# Substitutions in a minibinder against lumazine synthase

The target was 6,7-dimethyl-8-ribityllumazine synthase from Pseudomonadota.

Target sequence: MKDQLRIGLVIGSFHKEACETMRDAAKAEATRLGLEVNEERWVPGSMEKPLAVKRMLAKPTIDAVVTLGIIERGETGHGRTMGHAVIQALIQLQLAADKPVGVGILGPDILPEQIPARLVPYAQDAVRAVQVMLSQKAG

Starting binder sequence: SRFKSPEAERIYEELRALYRRLMRVVRAGSRLSDEALEEAFALFVRLSNEAFDSGDQNAMLMALAVRNIFQFSPL

Backbone model:
């Protein structure tokens, strides 16, 4: 059994090339922070993230999950409402599994020209949040 | 004693100042101009990288506090 903490990635496929940039940045940051990425799962969009995150959190080989993506205002017709619902679901999943879920999701209020500069930092920040929570150990 | 080094303390204080600046905008219900937002974000990215390079827990936590403003608050 490895003593390195292991995380999974759940990545939305909307804006696929941008999300590949986020995936790569998350993997690089995880390595730099001493975390192993041992599962990567792509889903159609943010609506599908909660189920994929739930399934990944249930695995004893996963200590935390980082979920990445982009929500535009028009995704599924109600970008702000869906974004709120997805975040609420992810919070509940984190609490139920007692494992951190890091969120690196752009939007819905982001302008398209603002996206490129945020891909890497948002992905890195999601991993950093998980690393800090894992380092604090459950009390 | 609270910080690993004077450099970590400087990083923390710069992040705290940025946090306070952004929170004034959020509390006022206002918005930054596009230019001011991009300048604030670039500053945050630099400071966050420095915080996590330092390994100082206070600096890292302050960086995550600022990150949460960008992730979850309108600016």
């Amino acid at each position: 059994m490895k003593d390195q903490l292991r995380i999974g990635l759940v990545i939305g496929s909307f804006h696929k090339e941008a999300c590949e940039t986020m995936r790569d940045a998350a993997k690089a940051e995880a390595t730099r922070l001493g975390l192993e990425v041992n599962e990567e799962r792509w889903v159609p969009g943010s609506m599908e993230k909660p189920l994929a995150v739930k399934r990944m959190l249930a695995k004893p080989t996963i200590d935390a999950v980082v979920t990445l993506g982009i929500i535009e205002r028009g995704e599924t017709g109600h970008g702000r409402t869906m974004g709120h619902a997805v975040i609420q679901a992810l919070i509940q999943l984190q609490l139920a599994a007692d494992k951190p879920v890091g969120v690196g999701i752009l939007g819905p209020d982001i302008l398209p020209e603002q996206i490129p500069a945020r891909l890497v930092p948002y992905a890195q920040d999601a991993v950093r949040a998980v690393q800090v929570m894992l380092s604090q150990k459950a009390g | 004693s609270r910080f690993k080094s004077p450099e970590a303390e400087r990083i923390y204080e710069e992040l705290r100042a940025l946090y306070r600046r952004l929170m004034r905008v959020v509390r006022a219900g206002s918005r930054l101009s596009d230019e001011a937002l991009e300048e604030a974000f670039a500053l945050f990215v630099r400071l966050s990288n420095e915080a996590f390079d330092s390994g100082d827990q206070n600096a890292m936590l302050m960086a995550l506090a600022v990150r949460n403003i960008f992730q979850f608050s309108p600016l």

Every structure and binding outcome here came from computational prediction, and none was measured.

## 1. p.Asn49Ala

Asn49, in the binder's second helix, formed a hydrogen bond with the target's Arg128. Carrying p.Asn49Ala, the predicted complex appeared far less stable than the baseline, which at this stage was the starting design. The variant could not be placed reliably on the target and was dropped. Alanine has no side-chain oxygen to accept a bond from arginine, which probably contributed to the loss.

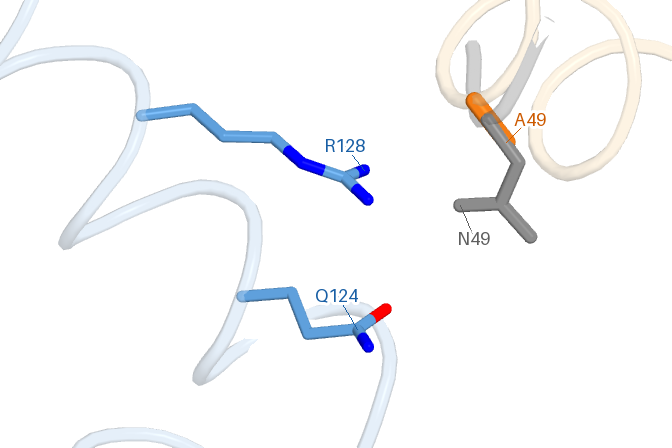
Binder substitution p.Asn49Ala beside target Gln124 and Arg128, with the old side chain in gray, the new one in orange and target residues in blue. In every panel, a dashed line is a polar contact in that particular model; only those that persist from model to model count as bonds in the text.

## 2. p.Asp34Lys

Binder Asp34, early in helix 2, only grazed the target's Leu111 and Gln114. When p.Asp34Lys was applied, binding was predicted to weaken, so the baseline stood. The lysine found no lasting partner. Reversing the charge may have been unfavorable near the target's Arg118, although such faint contacts did not establish a cause.

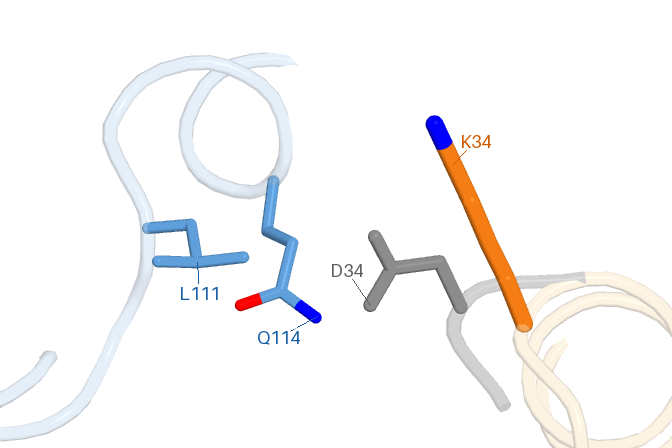
Binder substitution p.Asp34Lys with target Leu111 and Gln114.

## 3. p.Leu37Met

Leu37, a turn further along binder helix 2, lay in light contact with target Gln114 and Arg118. The p.Leu37Met variant was modelled as a looser binder than the baseline and was set aside. Methionine, also hydrophobic but unbranched and more flexible, brushed Arg118 alone. That small difference in contacts did not explain the decline.

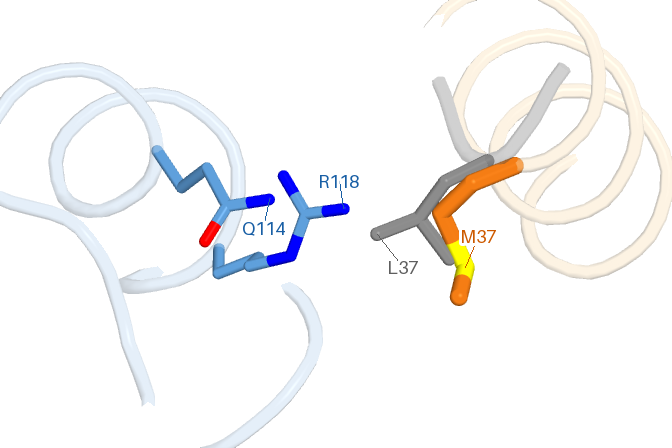
Binder substitution p.Leu37Met with target Gln114 and Arg118.

## 4. p.Val45Ala

Val45, in the middle of binder helix 2, rested against the target's Pro121. The binder with p.Val45Ala was a weaker predicted candidate than the baseline, and valine was retained. Alanine made no consistent contact with the target. Valine's two methyl groups had probably supplied the reach needed to cover the nonpolar proline ring.

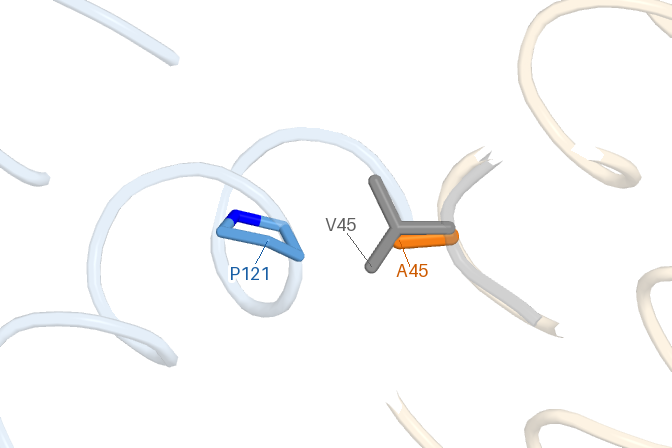
Binder substitution p.Val45Ala with target Pro121.

## 5. p.Leu64Asp

From the binder's third helix, Leu64 nestled against target Arg128, Ala129 and Val132. With p.Leu64Asp, the binder was predicted to hold the target far less tightly than the baseline did, and the variant was rejected. No dependable binding arrangement emerged. Despite the arginine, this patch likely presented mostly hydrocarbon, where a carboxylate would give up its water with little compensation.

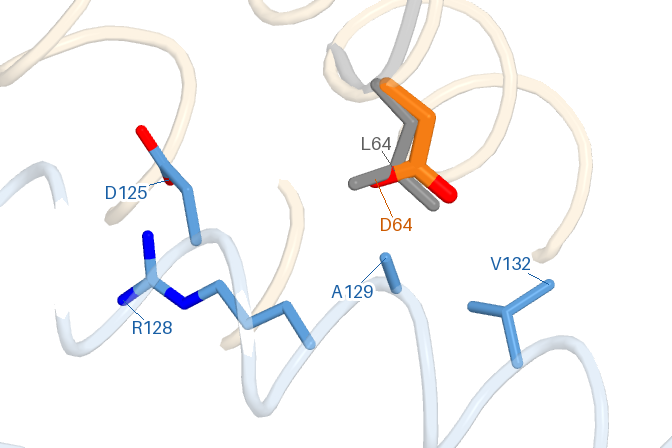
Binder substitution p.Leu64Asp, laid onto the earlier design's pose, with target Asp125, Arg128, Ala129 and Val132.

## 6. p.Phe44Tyr

The ring of Phe44, in binder helix 2, lay against the target's Asp125. Carrying p.Phe44Tyr, the modelled complex appeared less stable than the baseline, which remained in place. Tyrosine kept the packing and added a hydrogen bond to Asp125, while binder Phe52 gained contact with target Leu33. The added contacts did not account for the outcome, though the longer side chain may have fitted less comfortably.

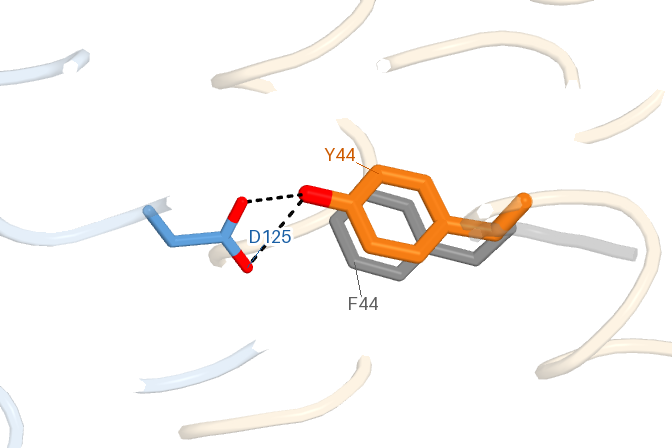
Binder substitution p.Phe44Tyr with target Asp125.

## 7. p.Phe41Tyr

Phe41, in binder helix 2, sat against target Arg118, Pro121 and Tyr122. When p.Phe41Tyr was applied, the association was expected to weaken relative to the baseline, so phenylalanine stayed. Tyrosine touched the same residues but made no new hydrogen bond. Its hydroxyl may have been partly buried without a partner, a cost that phenylalanine avoided.

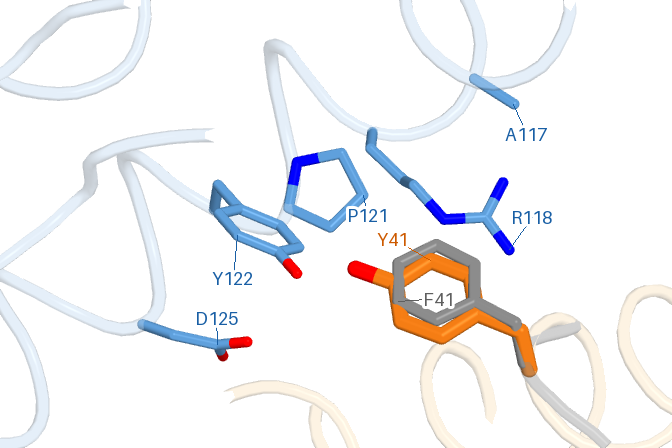
Binder substitution p.Phe41Tyr with target Ala117, Arg118, Pro121, Tyr122 and Asp125.

## 8. p.Phe52Tyr

Near the end of binder helix 2, Phe52 covered the target's Arg128 and Val132. The p.Phe52Tyr variant was predicted to bind far more loosely than the baseline and was discarded. Its position on the target was left uncertain. A single hydroxyl was the only addition, suggesting that this site tolerated little polarity or extra length in the ring.

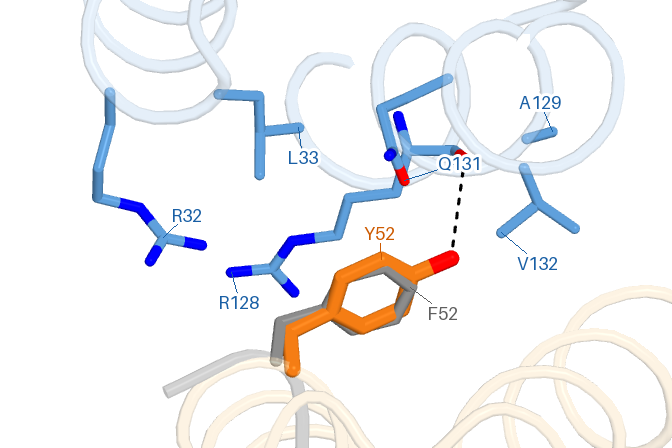
Binder substitution p.Phe52Tyr with target Arg32, Leu33, Arg128, Ala129, Gln131 and Val132.

## 9. p.Ser48Asp

Ser48, in binder helix 2, was hydrogen-bonded to the target's Arg128. The binder with p.Ser48Asp was a much weaker predicted candidate than the baseline and went no further. The model gave no trustworthy complex. Aspartate could in principle pair with arginine, but here it also brought extra bulk and negative charge near target Asp125, and crowding or repulsion may have dominated.

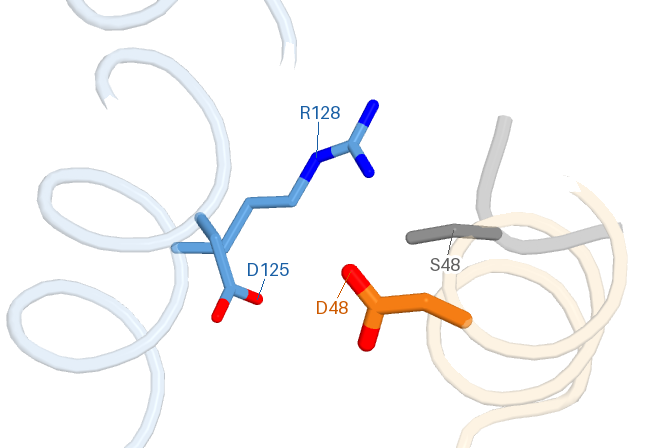
Binder substitution p.Ser48Asp with target Asp125 and Arg128.

## 10. p.Asn49Asp

This variant replaced the amide of binder Asn49, a hydrogen-bond partner of target Arg128, with a similarly sized carboxylate. With p.Asn49Asp, the binder appeared in the prediction to bind less tightly than the baseline, so asparagine was kept. Aspartate formed a salt bridge with Arg128, which may explain why it fared less badly than alanine. The ion pair perhaps failed to repay the cost of stripping water from a charged group.

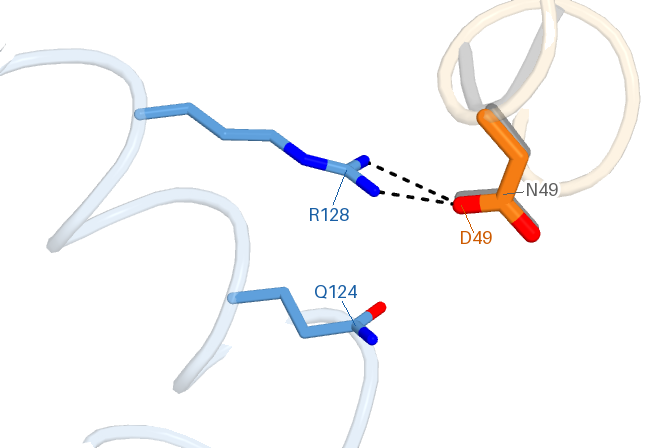
Binder substitution p.Asn49Asp with target Gln124 and Arg128.

## 11. p.Phe41Glu

Here an acidic side chain replaced binder Phe41, whose ring contacted target Arg118, Pro121 and Tyr122. Carrying p.Phe41Glu, the computed complex appeared far less stable than the baseline, and the substitution was abandoned. The binder had no well-defined placement. Together with the tyrosine result, this suggested that a broad nonpolar face mattered more here than a charge complementary to Arg118.

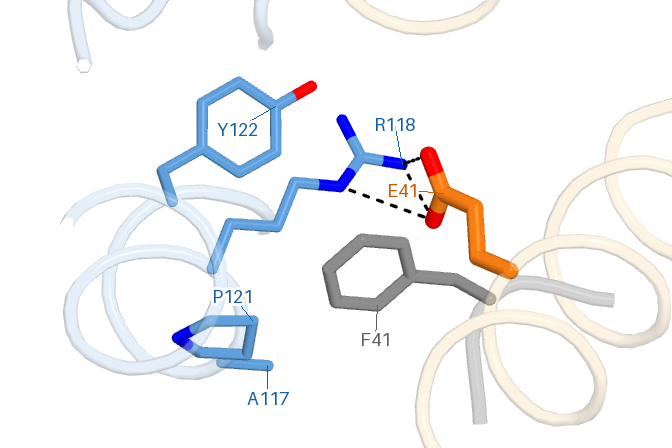
Binder substitution p.Phe41Glu with target Ala117, Arg118, Pro121 and Tyr122.

## 12. p.Phe52Gln

Binder Phe52, lying over target Arg128 and Val132, was next exchanged for a flexible amide. When p.Phe52Gln was applied, binding was predicted to weaken greatly, leaving the baseline unchanged. The model could not settle on a convincing complex. Glutamine probably could not replace the flat hydrophobic surface that phenylalanine offered to the valine and the arginine side chain.

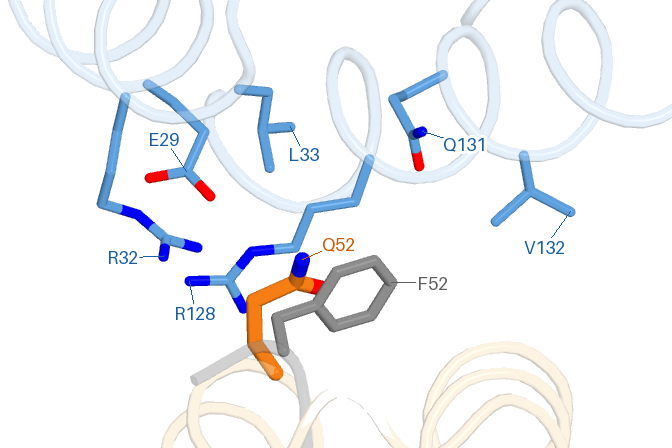
Binder substitution p.Phe52Gln with target Glu29, Arg32, Leu33, Arg128, Gln131 and Val132.

## 13. p.Ser48Glu

Glutamate, one carbon longer than aspartate, took the place of binder Ser48 and its hydrogen bond to target Arg128. The p.Ser48Glu variant was modelled as a far looser binder than the baseline and was not kept. Again, no reliable bound arrangement was found. Extra reach did not rescue an acid here, consistent with limited room or repulsion from target Asp125.

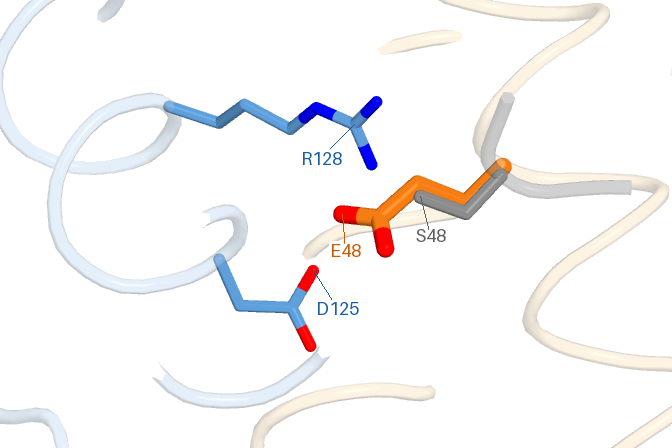
Binder substitution p.Ser48Glu with target Asp125 and Arg128.

## 14. p.Gln71Leu

Gln71, in binder helix 3, hydrogen-bonded to the backbone of Ile105 in a target strand and leaned against target Tyr122. The binder with p.Gln71Leu was a much weaker predicted candidate than the baseline, so glutamine remained. Leucine only skimmed both residues. Having no polar side-chain atoms, it likely left the backbone group without a partner while adding little packing in return.

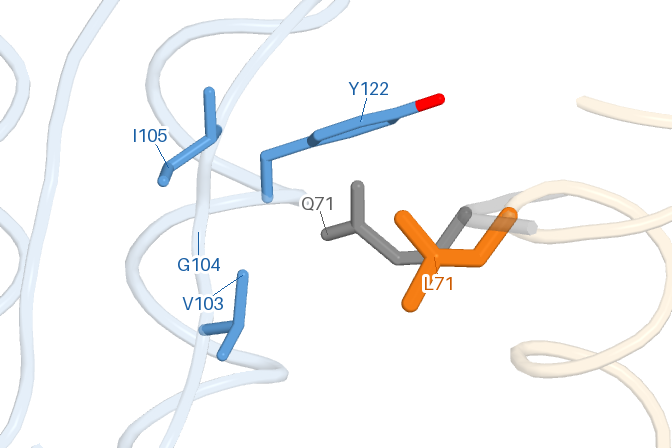
Binder substitution p.Gln71Leu with target Val103, Gly104, Ile105 and Tyr122.

## 15. p.Phe44His

Binder Phe44, whose ring rested on target Asp125, was exchanged for histidine. With p.Phe44His, the binder was predicted to hold the target more tightly than the baseline did, and this variant became the new baseline.

His44 hydrogen-bonded to Asp125 in place of the earlier packing, while binder Ser48 lost its bond to target Arg128. Tyrosine had also bonded to Asp125, so a hydrogen bond alone could not explain the gain. The compact imidazole probably offered a donor at a more suitable distance, with less hydrocarbon against the carboxylate.

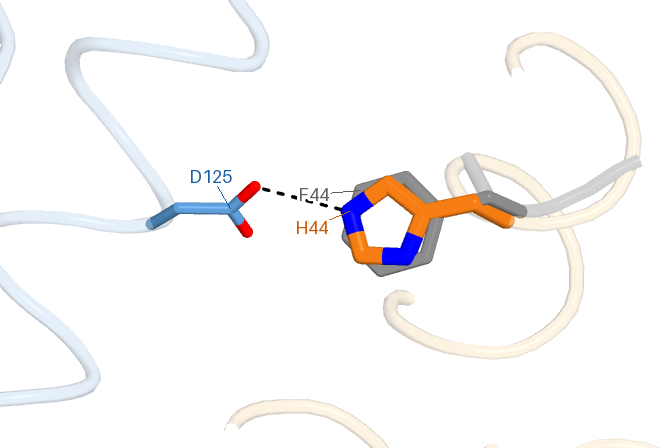
Binder substitution p.Phe44His with target Asp125.

## 16. p.Gln57Glu

Gln57, early in binder helix 3, made only glancing contact with target Ser135. Carrying p.Gln57Glu, the predicted complex appeared more stable than the His44 baseline, and the design with both substitutions became the baseline.

Glu57 lightly touched target Gln136, and binder Gln71 gained packing against target Val103. These modest shifts did not clearly explain the improvement. A negative charge near the amino end of a helix can stabilize it, so the benefit may have been indirect.

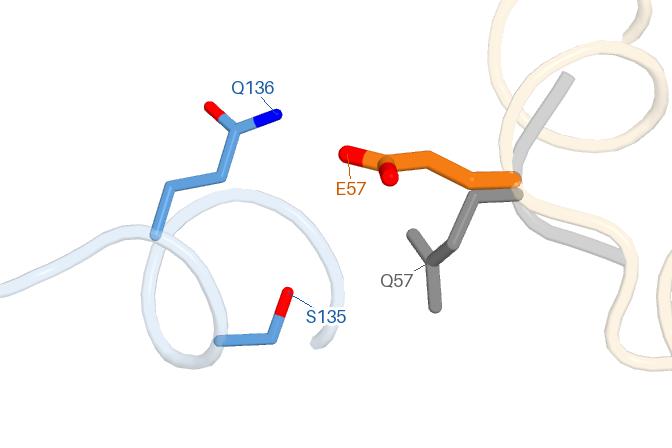
Binder substitution p.Gln57Glu with target Ser135 and Gln136.

## 17. p.Phe52His

In this baseline, binder Phe52 still lay against target Arg128 and Val132. When p.Phe52His was applied, binding was expected to weaken sharply, and the substitution was not adopted. Histidine stayed against Arg128 but lost Val132, and the return of the bond between binder Ser48 and target Arg128 did not compensate. Every replacement tried at position 52 was more polar than phenylalanine, pointing to a need for hydrophobic cover over the valine.

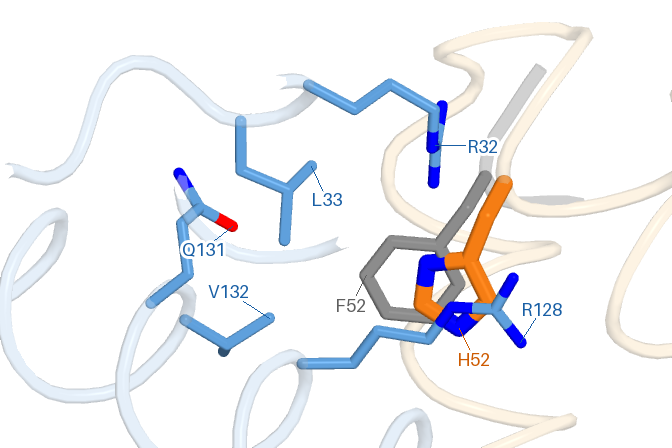
Binder substitution p.Phe52His with target Arg32, Leu33, Arg128, Gln131 and Val132.

## 18. p.Glu38Ile

Glu38, in binder helix 2, formed a salt bridge with the target's Arg118. The p.Glu38Ile variant was predicted to bind far more loosely than the baseline, so glutamate was preserved. Isoleucine made no persistent target contact, and binder Gln71 lost its packing against target Val103. The ion pair had probably anchored this end of the helix, something a shorter, uncharged side chain could not do.

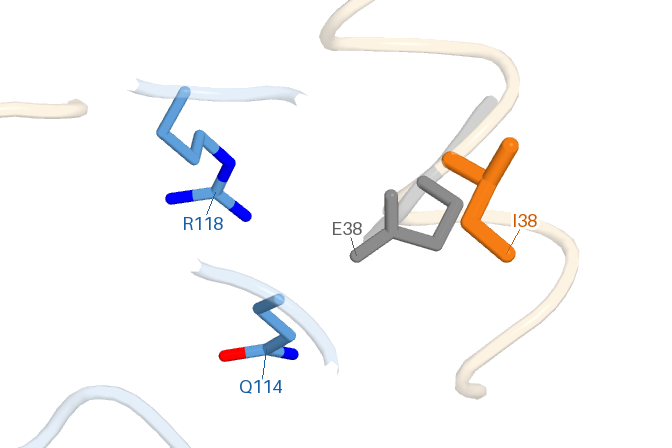
Binder substitution p.Glu38Ile with target Gln114 and Arg118.

## 19. p.Leu37Lys

Binder Leu37, at the fringe of the interface beside target Gln114 and Arg118, was replaced by a positively charged residue. The binder with p.Leu37Lys was comparable to the baseline in predicted binding and did not displace it. Lysine only brushed Arg118, and its charged tip may have stayed in solvent. Methionine had shown the same contact yet fared worse against an earlier baseline, a difference the contacts left unexplained.

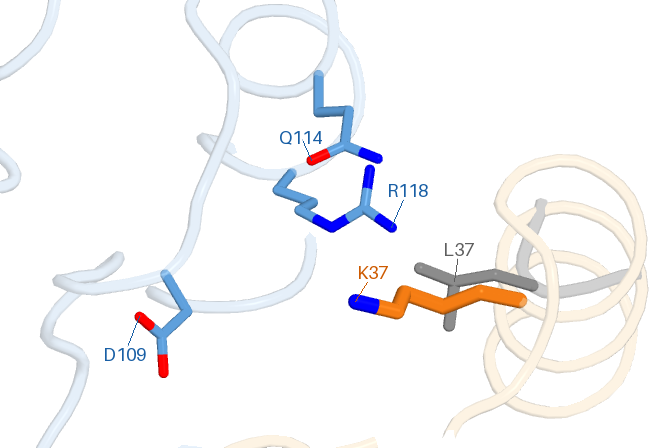
Binder substitution p.Leu37Lys with target Asp109, Gln114 and Arg118.

## The resulting design

The best design carried p.Phe44His and p.Gln57Glu. It was predicted to bind far better than the starting design, and its interface was modelled with confidence.

Final binder sequence: SRFKSPEAERIYEELRALYRRLMRVVRAGSRLSDEALEEAFALHVRLSNEAFDSGDENAMLMALAVRNIFQFSPL

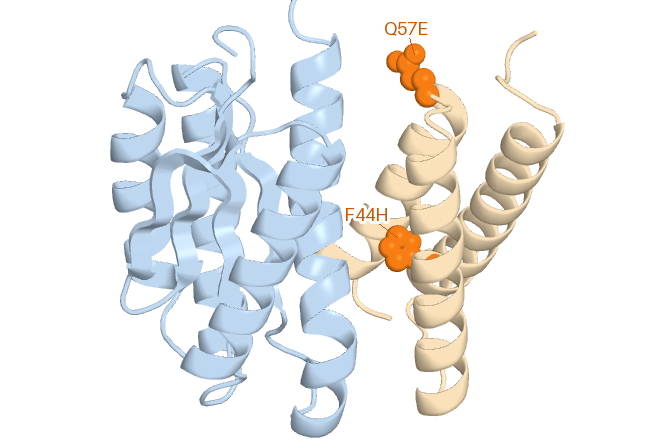
The whole final complex, with the target in pale blue, the binder in pale orange and the side chains that differ from the start as orange spheres.

## What the predictions favored for this target

The predictions favored nonpolar side chains at two target patches. Binder Phe41 covered the surface formed by target Arg118, Pro121 and Tyr122, with binder Val45 also on the proline. Binder Phe52 and Leu64 shared the surface around target Arg128 and Val132. Polar or charged replacements at 41, 52 and 64 were disfavored, even a single added hydroxyl on either ring, as was shortening Val45.

Around these patches, the preferred polar partners were specific: binder Glu38 for target Arg118, a compact histidine at 44 for target Asp125, a neutral asparagine at 49 for target Arg128, and glutamine at 71 for the backbone of target Ile105. Binder Arg67, Phe70 and Phe72 also made contacts, with target Val103 and Asp125, Tyr122, and Ile87 respectively, but their preferences went untested.

At the binder's margins, the models preferred glutamate to glutamine at 57 and aspartate to lysine at 34, while leucine or lysine served at 37. Serine at 48 was favored over either acid, although its hydrogen bond appeared dispensable. Above all, the predictions argued against adding acids merely because a target arginine was close: at binder positions 41, 48, 49 and 64, each such substitution lowered predicted binding.